# Mutating a nanobody against UniProt Q9FT69

The target is UniProt Q9FT69, or a portion of it: LSTWVAHKDCLVLAATGSGKSLCFQIPALLTGKVVVVISPLISLMHDQCLKLSRHKVSACFLGSGQLDNCIEEKAMQGMYQIIYVCPETVVRLIKPLQKLAKTHGIALFAIDEAHCVSKWGHDFRPHYRKLSVLRENFCASNLEFLEYDVPIMALTATATVNVQEDILESLHLSKET

The starting nanobody, numbered sequentially along its chain: QLQLVETGGGLVKPGGSLRLSCVVSGFTFDHYKMAWVRQAPGKELEWVSGISPSGGRIYYKDSVKGRFTISTDNAKNTLYLQMSSLKPEDTAVYYCARYSKDWTRTMFDYWGQGTQVTVSS

Here is the predicted structure of the unmutated complex.
């Protein structure tokens, strides 16, 4: 969490059920800026949105499995504090997300289940390897309105040294994590 | 008066089947998206399946896909969950829930009281 305050990328290794999701939820609540969370499964995103809804935090998910197309429009207008997206959908939404970053601010991108980027891991998902575009499209050198690069927080419960190295390399994360 | 009433729960052996029903009153059933959500003892609420008003879009949690079927009967204002190949991990209270039109305040705006499903040898 201190790494996020310093505007740096990080890799979070925490057991399932240890409160890993608070690492990206607290920044949204503290800053009032949007947090975008990349997640691999519709059911995981549904459950997180349900939990946040019961705690009165405005949240949504975008992607296949979203039954209501108008929620994406509202999300890009800044109406939700936390936006969950599947990997393929976030790539499609890069330009709208850049506009959202300008108008409302994006506190961070959280890549949940980050081990999915690695073929060395137990749950490889090819769309995760495309997520390096987040660094490229949300860095201060490419967007004049950004004072700092938007931090990327990668989160996983399980990672061998090989998987951790693959996560950092594939997502173009700083090695200060 | 808006009501969602679940029935059809019970005790079943592993591999068995149950059909849950949710009878709806007090709103235009075919204008709202609906879901089944479950809660195992001591666990968090868990989304199971969702269906669009026309039945054209249907989604399932991966662990139930191929075993559970969500459906509607608009003439009877009833939502169904056909459960087959039941496993002990499916043991939970199953709730019928209506998606809010707008998730800015809440994801589900109305809930039933739930029906217990117990899968035990």
């Amino acid at each position: 969490l201190s790494t996020w305050v310093a505007h740096k990328d990080c890799l979070v290794l925490a057991a399932t059920g240890s409160g890993k999701s608070l690492c990206f939820q607290i920044p949204a609540l503290l800053t009032g800026k949007v947090v975008v969370v990349i997640s691999p499964l519709i059911s995981l995103m549904h459950d997180q949105c349900l939990k946040l809804s019961r705690h009165k935090v405005s949240a949504c998910f975008l992607g296949s499995g979203q039954l209501d197309n108008c929620i994406e429009e509202k999300a890009m207008q800044g109406m939700y504090q936390i936006i969950y997206v599947c990997p393929e959908t976030v790539v499609r939404l890069i330009k709208p997300l850049q506009k959202l970053a300008k108008t409302h601010g994006i506190a961070l991108f959280a890549i949940d289940e980050a081990h999915c980027v690695s073929k060395w891991g137990h749950d490889f998902r090819p769309h995760y390897r495309k997520l390096s575009v987040l660094r490229e499209n949300f860095c201060a050198s490419n967007l004049e309105f950004l004072e700092y690069d938007v931090p990327i927080m990668a989160l996983t419960a399980t990672a061998t040294v090989n998987v951790q190295e693959d996560i950092l390399e594939s997502l173009h994360l700083s090695k200060e994590t | 008066q808006l009501q969602l009433v679940e029935t059809g729960g019970g005790l079943v052996k592993p591999g068995g089947s149950l059909r849950l029903s949710c009878v709806v009153s007090g709103f235009t059933f075919d204008h709202y998206k609906m879901a089944w959500v479950r809660q195992a003892p001591g666990k968090e609420l868990e989304w199971v399946s969702g269906i669009s008003p026309s039945g054209g879009r249907i989604y399932y949690k991966d662990s139930v896909k191929g075993r559970f079927t969500i459906s509607t009967d608009n003439a009877k204002n009833t939502l169904y969950l056909q459960m087959s190949s039941l496993k002990p991990e499916d043991t939970a209270v199953y709730y019928c829930a209506r998606y809010s039109k707008d998730w800015t305040r809440t994801m589900f705006d109305y809930w039933g009281q739930g029906t217990q499903v117990t899968v035990s040898s």

Every structure and binding effect described here is computed, not measured.

## Step 1

Nanobody arginine 57 goes to leucine, and tryptophan 103 to methionine. Arg57, in CDR2, hydrogen-bonds to the backbone of target Gln66 and Leu67, while Trp103, in CDR3, lies against target Cys60, Phe61, Ile71 and Tyr80.

The pair is predicted to weaken binding, so the starting sequence remains the working design. No reliable pose emerges. Leucine cannot make arginine's side-chain hydrogen bonds and methionine lacks the broad ring, so either could be responsible.

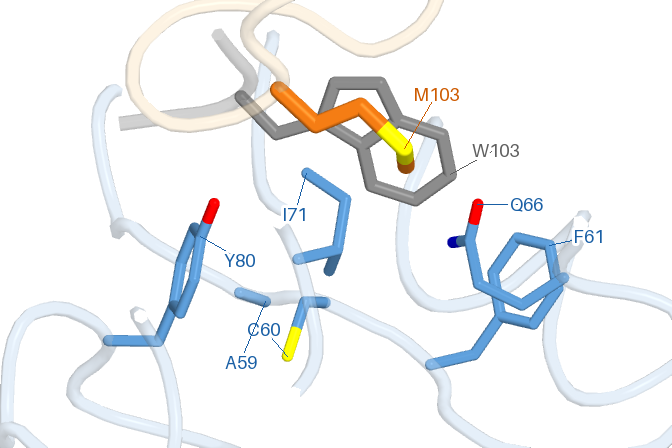
Tryptophan 103 to methionine near target Cys60, Phe61, Ile71 and Tyr80, with the old side chain gray, the new orange and target residues blue. These views use one predicted model apiece and draw its polar contacts as dashes; a bond that most other predictions lack is treated as absent in the text.

## Step 2

In CDR1, aspartate 30 changes to serine and lysine 33 to histidine. Asp30 has no lasting target contact; Lys33 rests on target Leu67 and Asp68.

Predicted binding strengthens, and this becomes the working design. His33 keeps the same partners and Ser30 finds none, so the contacts leave the gain unexplained.

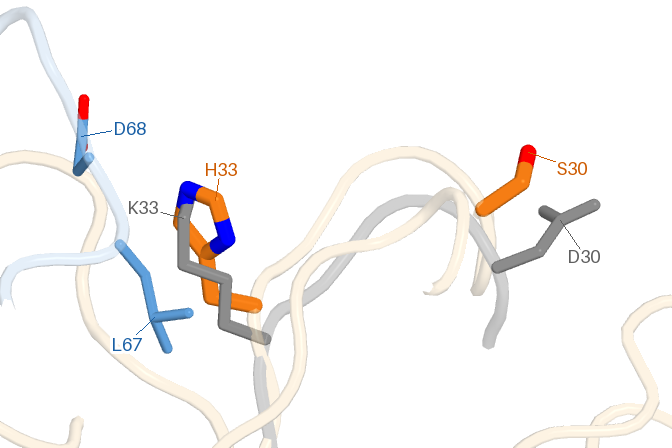
Lysine 33 to histidine and aspartate 30 to serine, with target Leu67 and Asp68.

## Step 3

CDR3 takes two mutations, aspartate 102 to isoleucine and phenylalanine 108 to leucine. Asp102 grazes target Lys74, and Phe108 leans on target Leu50.

This is predicted to weaken binding greatly, and neither is kept. The nanobody cannot be placed with confidence. Losing aromatic packing or a polar loop residue could account for that.

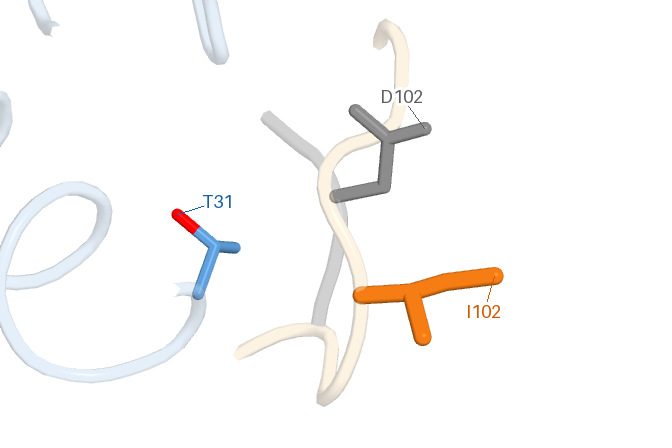
Aspartate 102 to isoleucine, with target Thr31 and the old binder superimposed on the new pose.

## Step 4

Tyrosine 59 goes to serine in CDR2, and threonine 104 to isoleucine in CDR3. Tyr59 covers target Gly65 and Leu67; Thr104 meets target Met79 and Tyr80.

Predicted binding hardly moves, and the working design stands. Ser59 retains only target Leu67, and Ile104 only target Met79. Among other shifts, binder Asp102 engages target Lys74 and Tyr80, perhaps offsetting the lost packing.

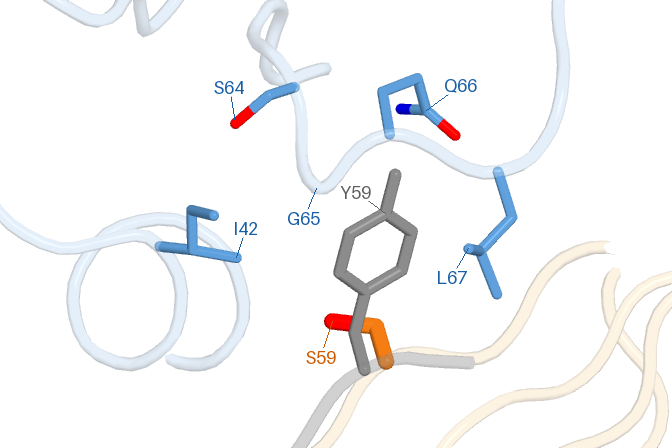
Tyrosine 59 to serine, with target Ile42 and Ser64 through Leu67.

## Step 5

The nanobody's histidine 33 changes to asparagine, and threonine 106 to valine. His33 touches target Leu67 and Asp68, while Thr106, in CDR3, hydrogen-bonds to target Ser53.

Together they are predicted to strengthen binding, and both carry forward. Asn33 touches only target Leu67, and Val106, lacking a hydroxyl, merely brushes target Ser53. These sparser contacts do not explain the improvement.

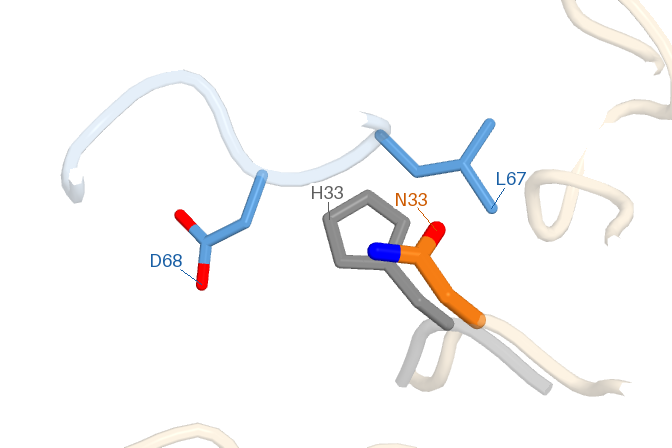
Histidine 33 to asparagine beside target Leu67 and Asp68.

## Step 6

Within CDR3, tyrosine 99 goes to isoleucine and phenylalanine 108 to valine. Tyr99 hydrogen-bonds to target His46 and presses against it and Leu67; Phe108 contacts target Leu50.

Binding is predicted to weaken sharply, and the pair is dropped. There is no trustworthy pose to inspect. Both variants that shrink Phe108 fare badly, suggesting its ring matters, although neither changes it alone.

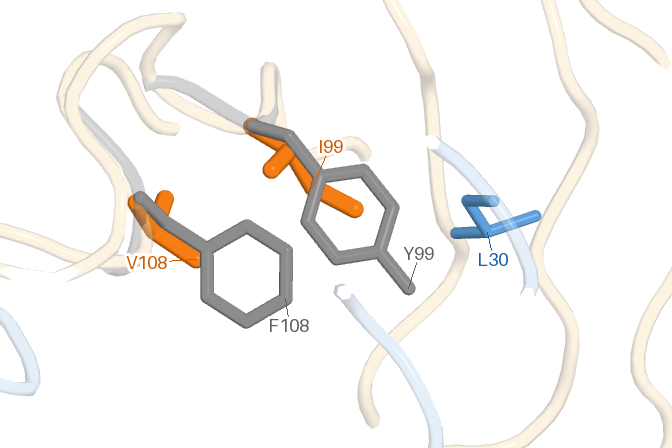
Tyrosine 99 to isoleucine and phenylalanine 108 to valine, with target Leu30 and the old binder overlaid on the new pose.

## Step 7

Three nanobody mutations come together: histidine 31 to serine, glycine 50 to aspartate and valine 106 to threonine. His31, in CDR1, has no regular partner; Gly50, in CDR2, skims target Leu67; Val106 just reaches target Ser53.

The prediction is essentially unchanged binding, so none is adopted. Asp50 hydrogen-bonds to target His46 and meets Leu67, and Thr106 recovers its bond to target Ser53. Binder Trp47, however, loses its bond to target His46 and its packing against Ile42, so gains and losses may cancel.

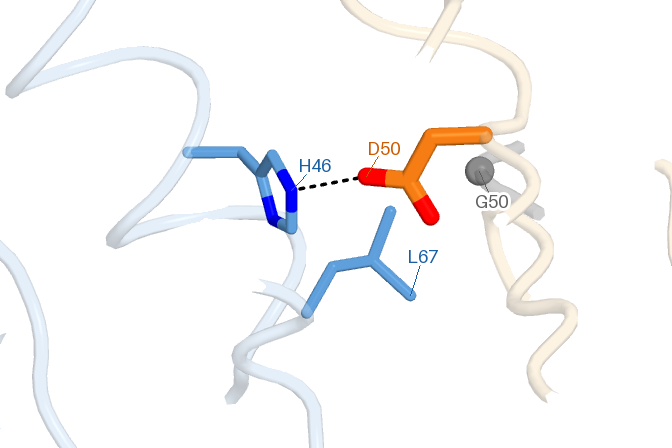
Glycine 50 to aspartate, with target His46 and Leu67.

## Step 8

In CDR3, threonine 104 changes to methionine and methionine 107 to histidine. Thr104 sits against target Met79 and Tyr80. Met107 nestles among target His46, Cys49 and Leu50, its backbone hydrogen-bonding to target Ser53.

Modelled binding weakens severely, leaving the working design in place. No dependable pose results. A rigid, polar histidine may fit this helical surface poorly compared with flexible methionine, though the longer side chain at 104 could also interfere.

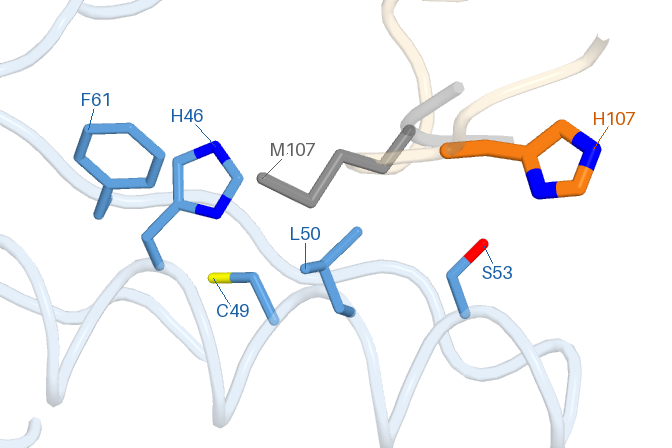
Methionine 107 to histidine among target His46, Cys49, Leu50, Ser53 and Phe61.

## Step 9

Nanobody glycine 50 goes to serine, and valine 106 to threonine. The old residues make glancing contact with target Leu67 and Ser53, respectively.

The combination is predicted to strengthen binding and becomes the working design. Ser50 lightly touches target His46 and Leu67, and Thr106 bonds to target Ser53. Binder Phe108 gains packing against target His46, while binder Trp47 loses its bond to that histidine and binder Tyr99 leaves target Leu67. The restored threonine hydroxyl may help, but step 7 restores it without net benefit and step 5 improves while removing it, so the accompanying mutations probably matter.

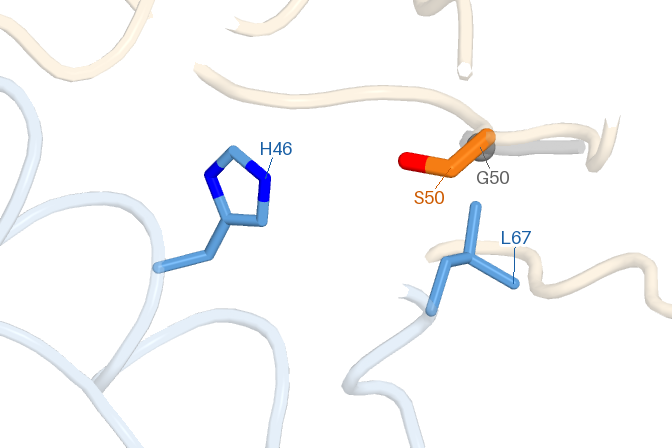
Glycine 50 to serine beside target His46 and Leu67.

## Step 10

The nanobody mutations are histidine 31 to serine and serine 50 to threonine. His31 makes no consistent contact, and Ser50 grazes target His46 and Leu67.

Predicted binding probably weakens, and both are set aside. Ser31 stays unengaged, while Thr50 presses on target Leu67. Binder Arg57 trades its bond to target Gln66 for one to Ser64, and binder Phe108 leaves target His46. The added methyl may be nudging its neighbours.

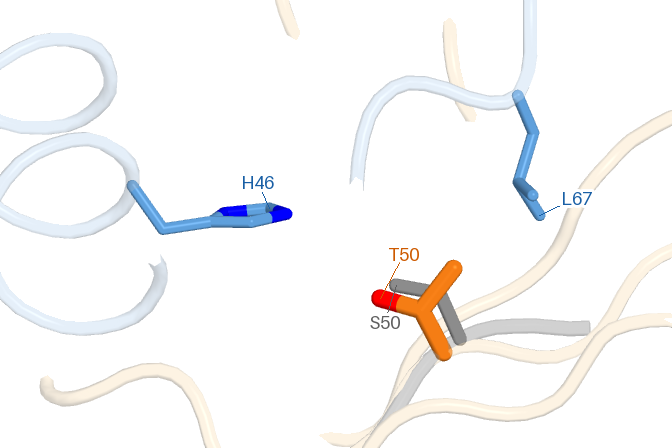
Serine 50 to threonine, with target His46 and Leu67.

## Step 11

Serine 54 changes to lysine in CDR2, and lysine 61 to arginine in the framework. Ser54 lacks a stable partner; Lys61 brushes target Ser43.

Computed binding stays about level, and neither is retained. Lys54 finds no partner. Arg61 contacts target Ser43 and forms a salt bridge with target Asp47, but binder Glu44 loses its bridge to target Lys51, possibly an even exchange.

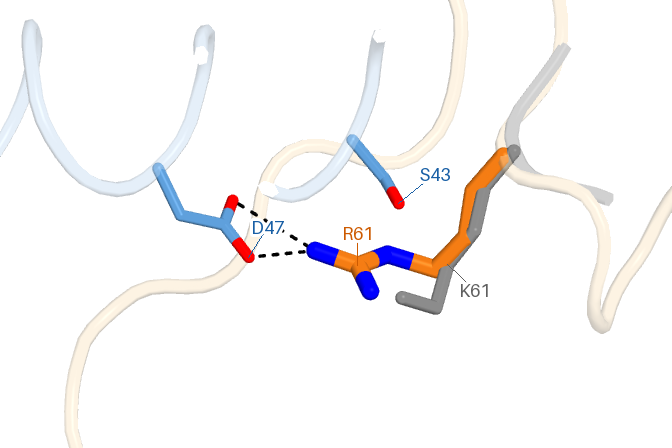
Lysine 61 to arginine near target Ser43 and Asp47.

## Step 12

Framework lysine 65, which has no persistent target contact, goes to glutamine.

No appreciable change in binding is predicted, and the working design stays. Gln65 is equally uninvolved. The bridge from binder Glu44 to target Lys51 disappears here too, without replacement, suggesting that it contributes little.

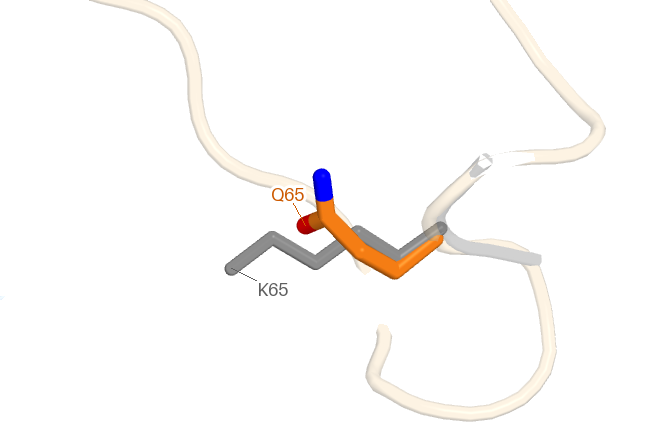
Lysine 65 to glutamine, with no target residue close enough to draw.

## Step 13

This step takes nanobody histidine 31 to serine, lysine 61 to arginine and, in CDR3, arginine 105 to lysine. Lys61 skims target Ser43; the others hold no contact.

Predicted binding is much the same, so none carries forward. Ser31 and Lys105 remain free, and Arg61 again reaches target Ser43 and Asp47. Binder Glu44 switches its bridge from target Lys51 to Arg54. Such charge pairs may gain little over contact with water.

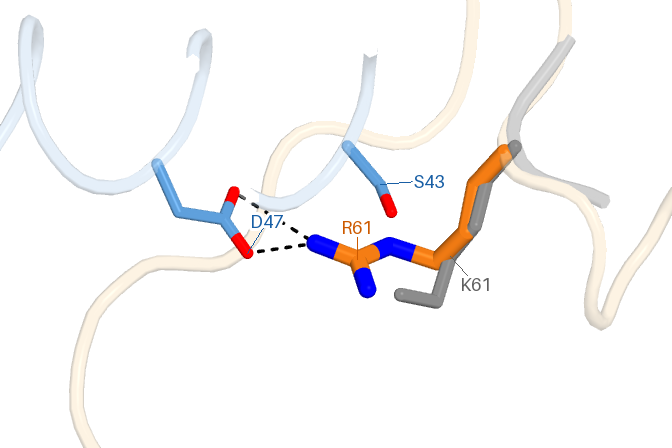
Lysine 61 to arginine, with target Ser43 and Asp47.

## Step 14

In CDR1, histidine 31 goes to serine and alanine 35 to glycine. Neither old residue consistently touches the target.

The pair is predicted to leave binding about unchanged and is not kept. The replacements also lack target partners, which likely explains the indifference.

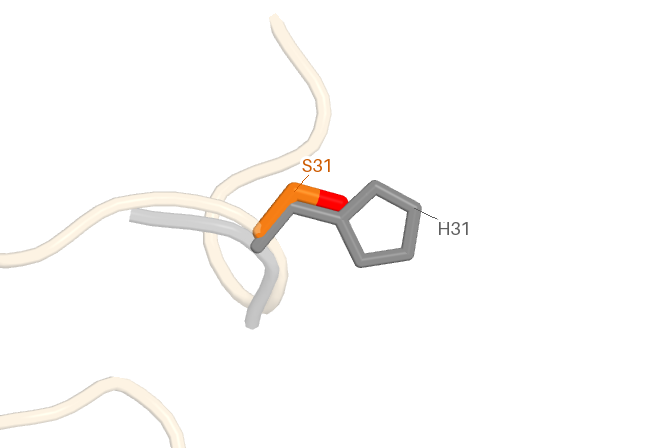
Histidine 31 to serine, with no target residue near enough to show.

## What the predictions favor

The best design comes from step 9: QLQLVETGGGLVKPGGSLRLSCVVSGFTFSHYNMAWVRQAPGKELEWVSSISPSGGRIYYKDSVKGRFTISTDNAKNTLYLQMSSLKPEDTAVYYCARYSKDWTRTMFDYWGQGTQVTVSS

Its net mutations are aspartate 30 to serine, lysine 33 to asparagine and glycine 50 to serine. It is predicted to bind far more strongly than the start, with moderate confidence in the modelled interface.

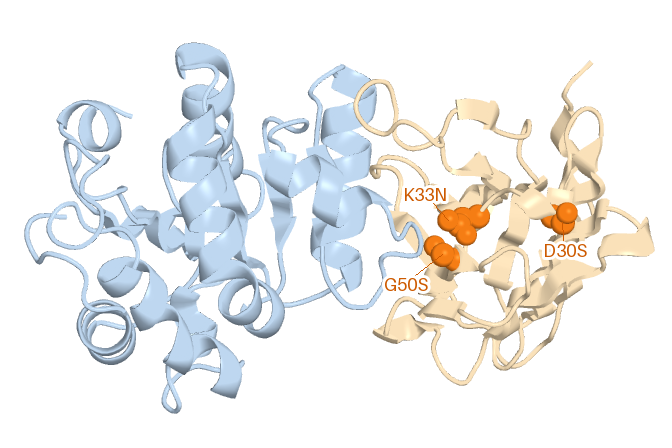
The final complex, with the target pale blue, the binder pale orange and side chains differing from the start as orange spheres.

The predictions favor large hydrophobic side chains along the target helix bearing His46 and Leu50, supplied by binder Leu45, Trp47, Tyr99, Met107, Phe108 and Trp111. Binder Trp103 spreads its ring over target Cys60, Phe61, Ile71 and Tyr80, with binder Thr104 alongside. Hydroxyls on binder Tyr99 and Thr106 bond to target His46 and Ser53, respectively. At the target's Leu67 loop, binder Arg57 donates hydrogen bonds to the backbone while binder Asn33 and Tyr59 provide packing.

At binder position 50, the favored design has a small serine; variants with aspartate or threonine bring no gain, nor do added salt bridges. The main things to avoid are shrinking the CDR3 aromatics and replacing binder Met107 or Arg57, though each of these warnings rests on paired mutations.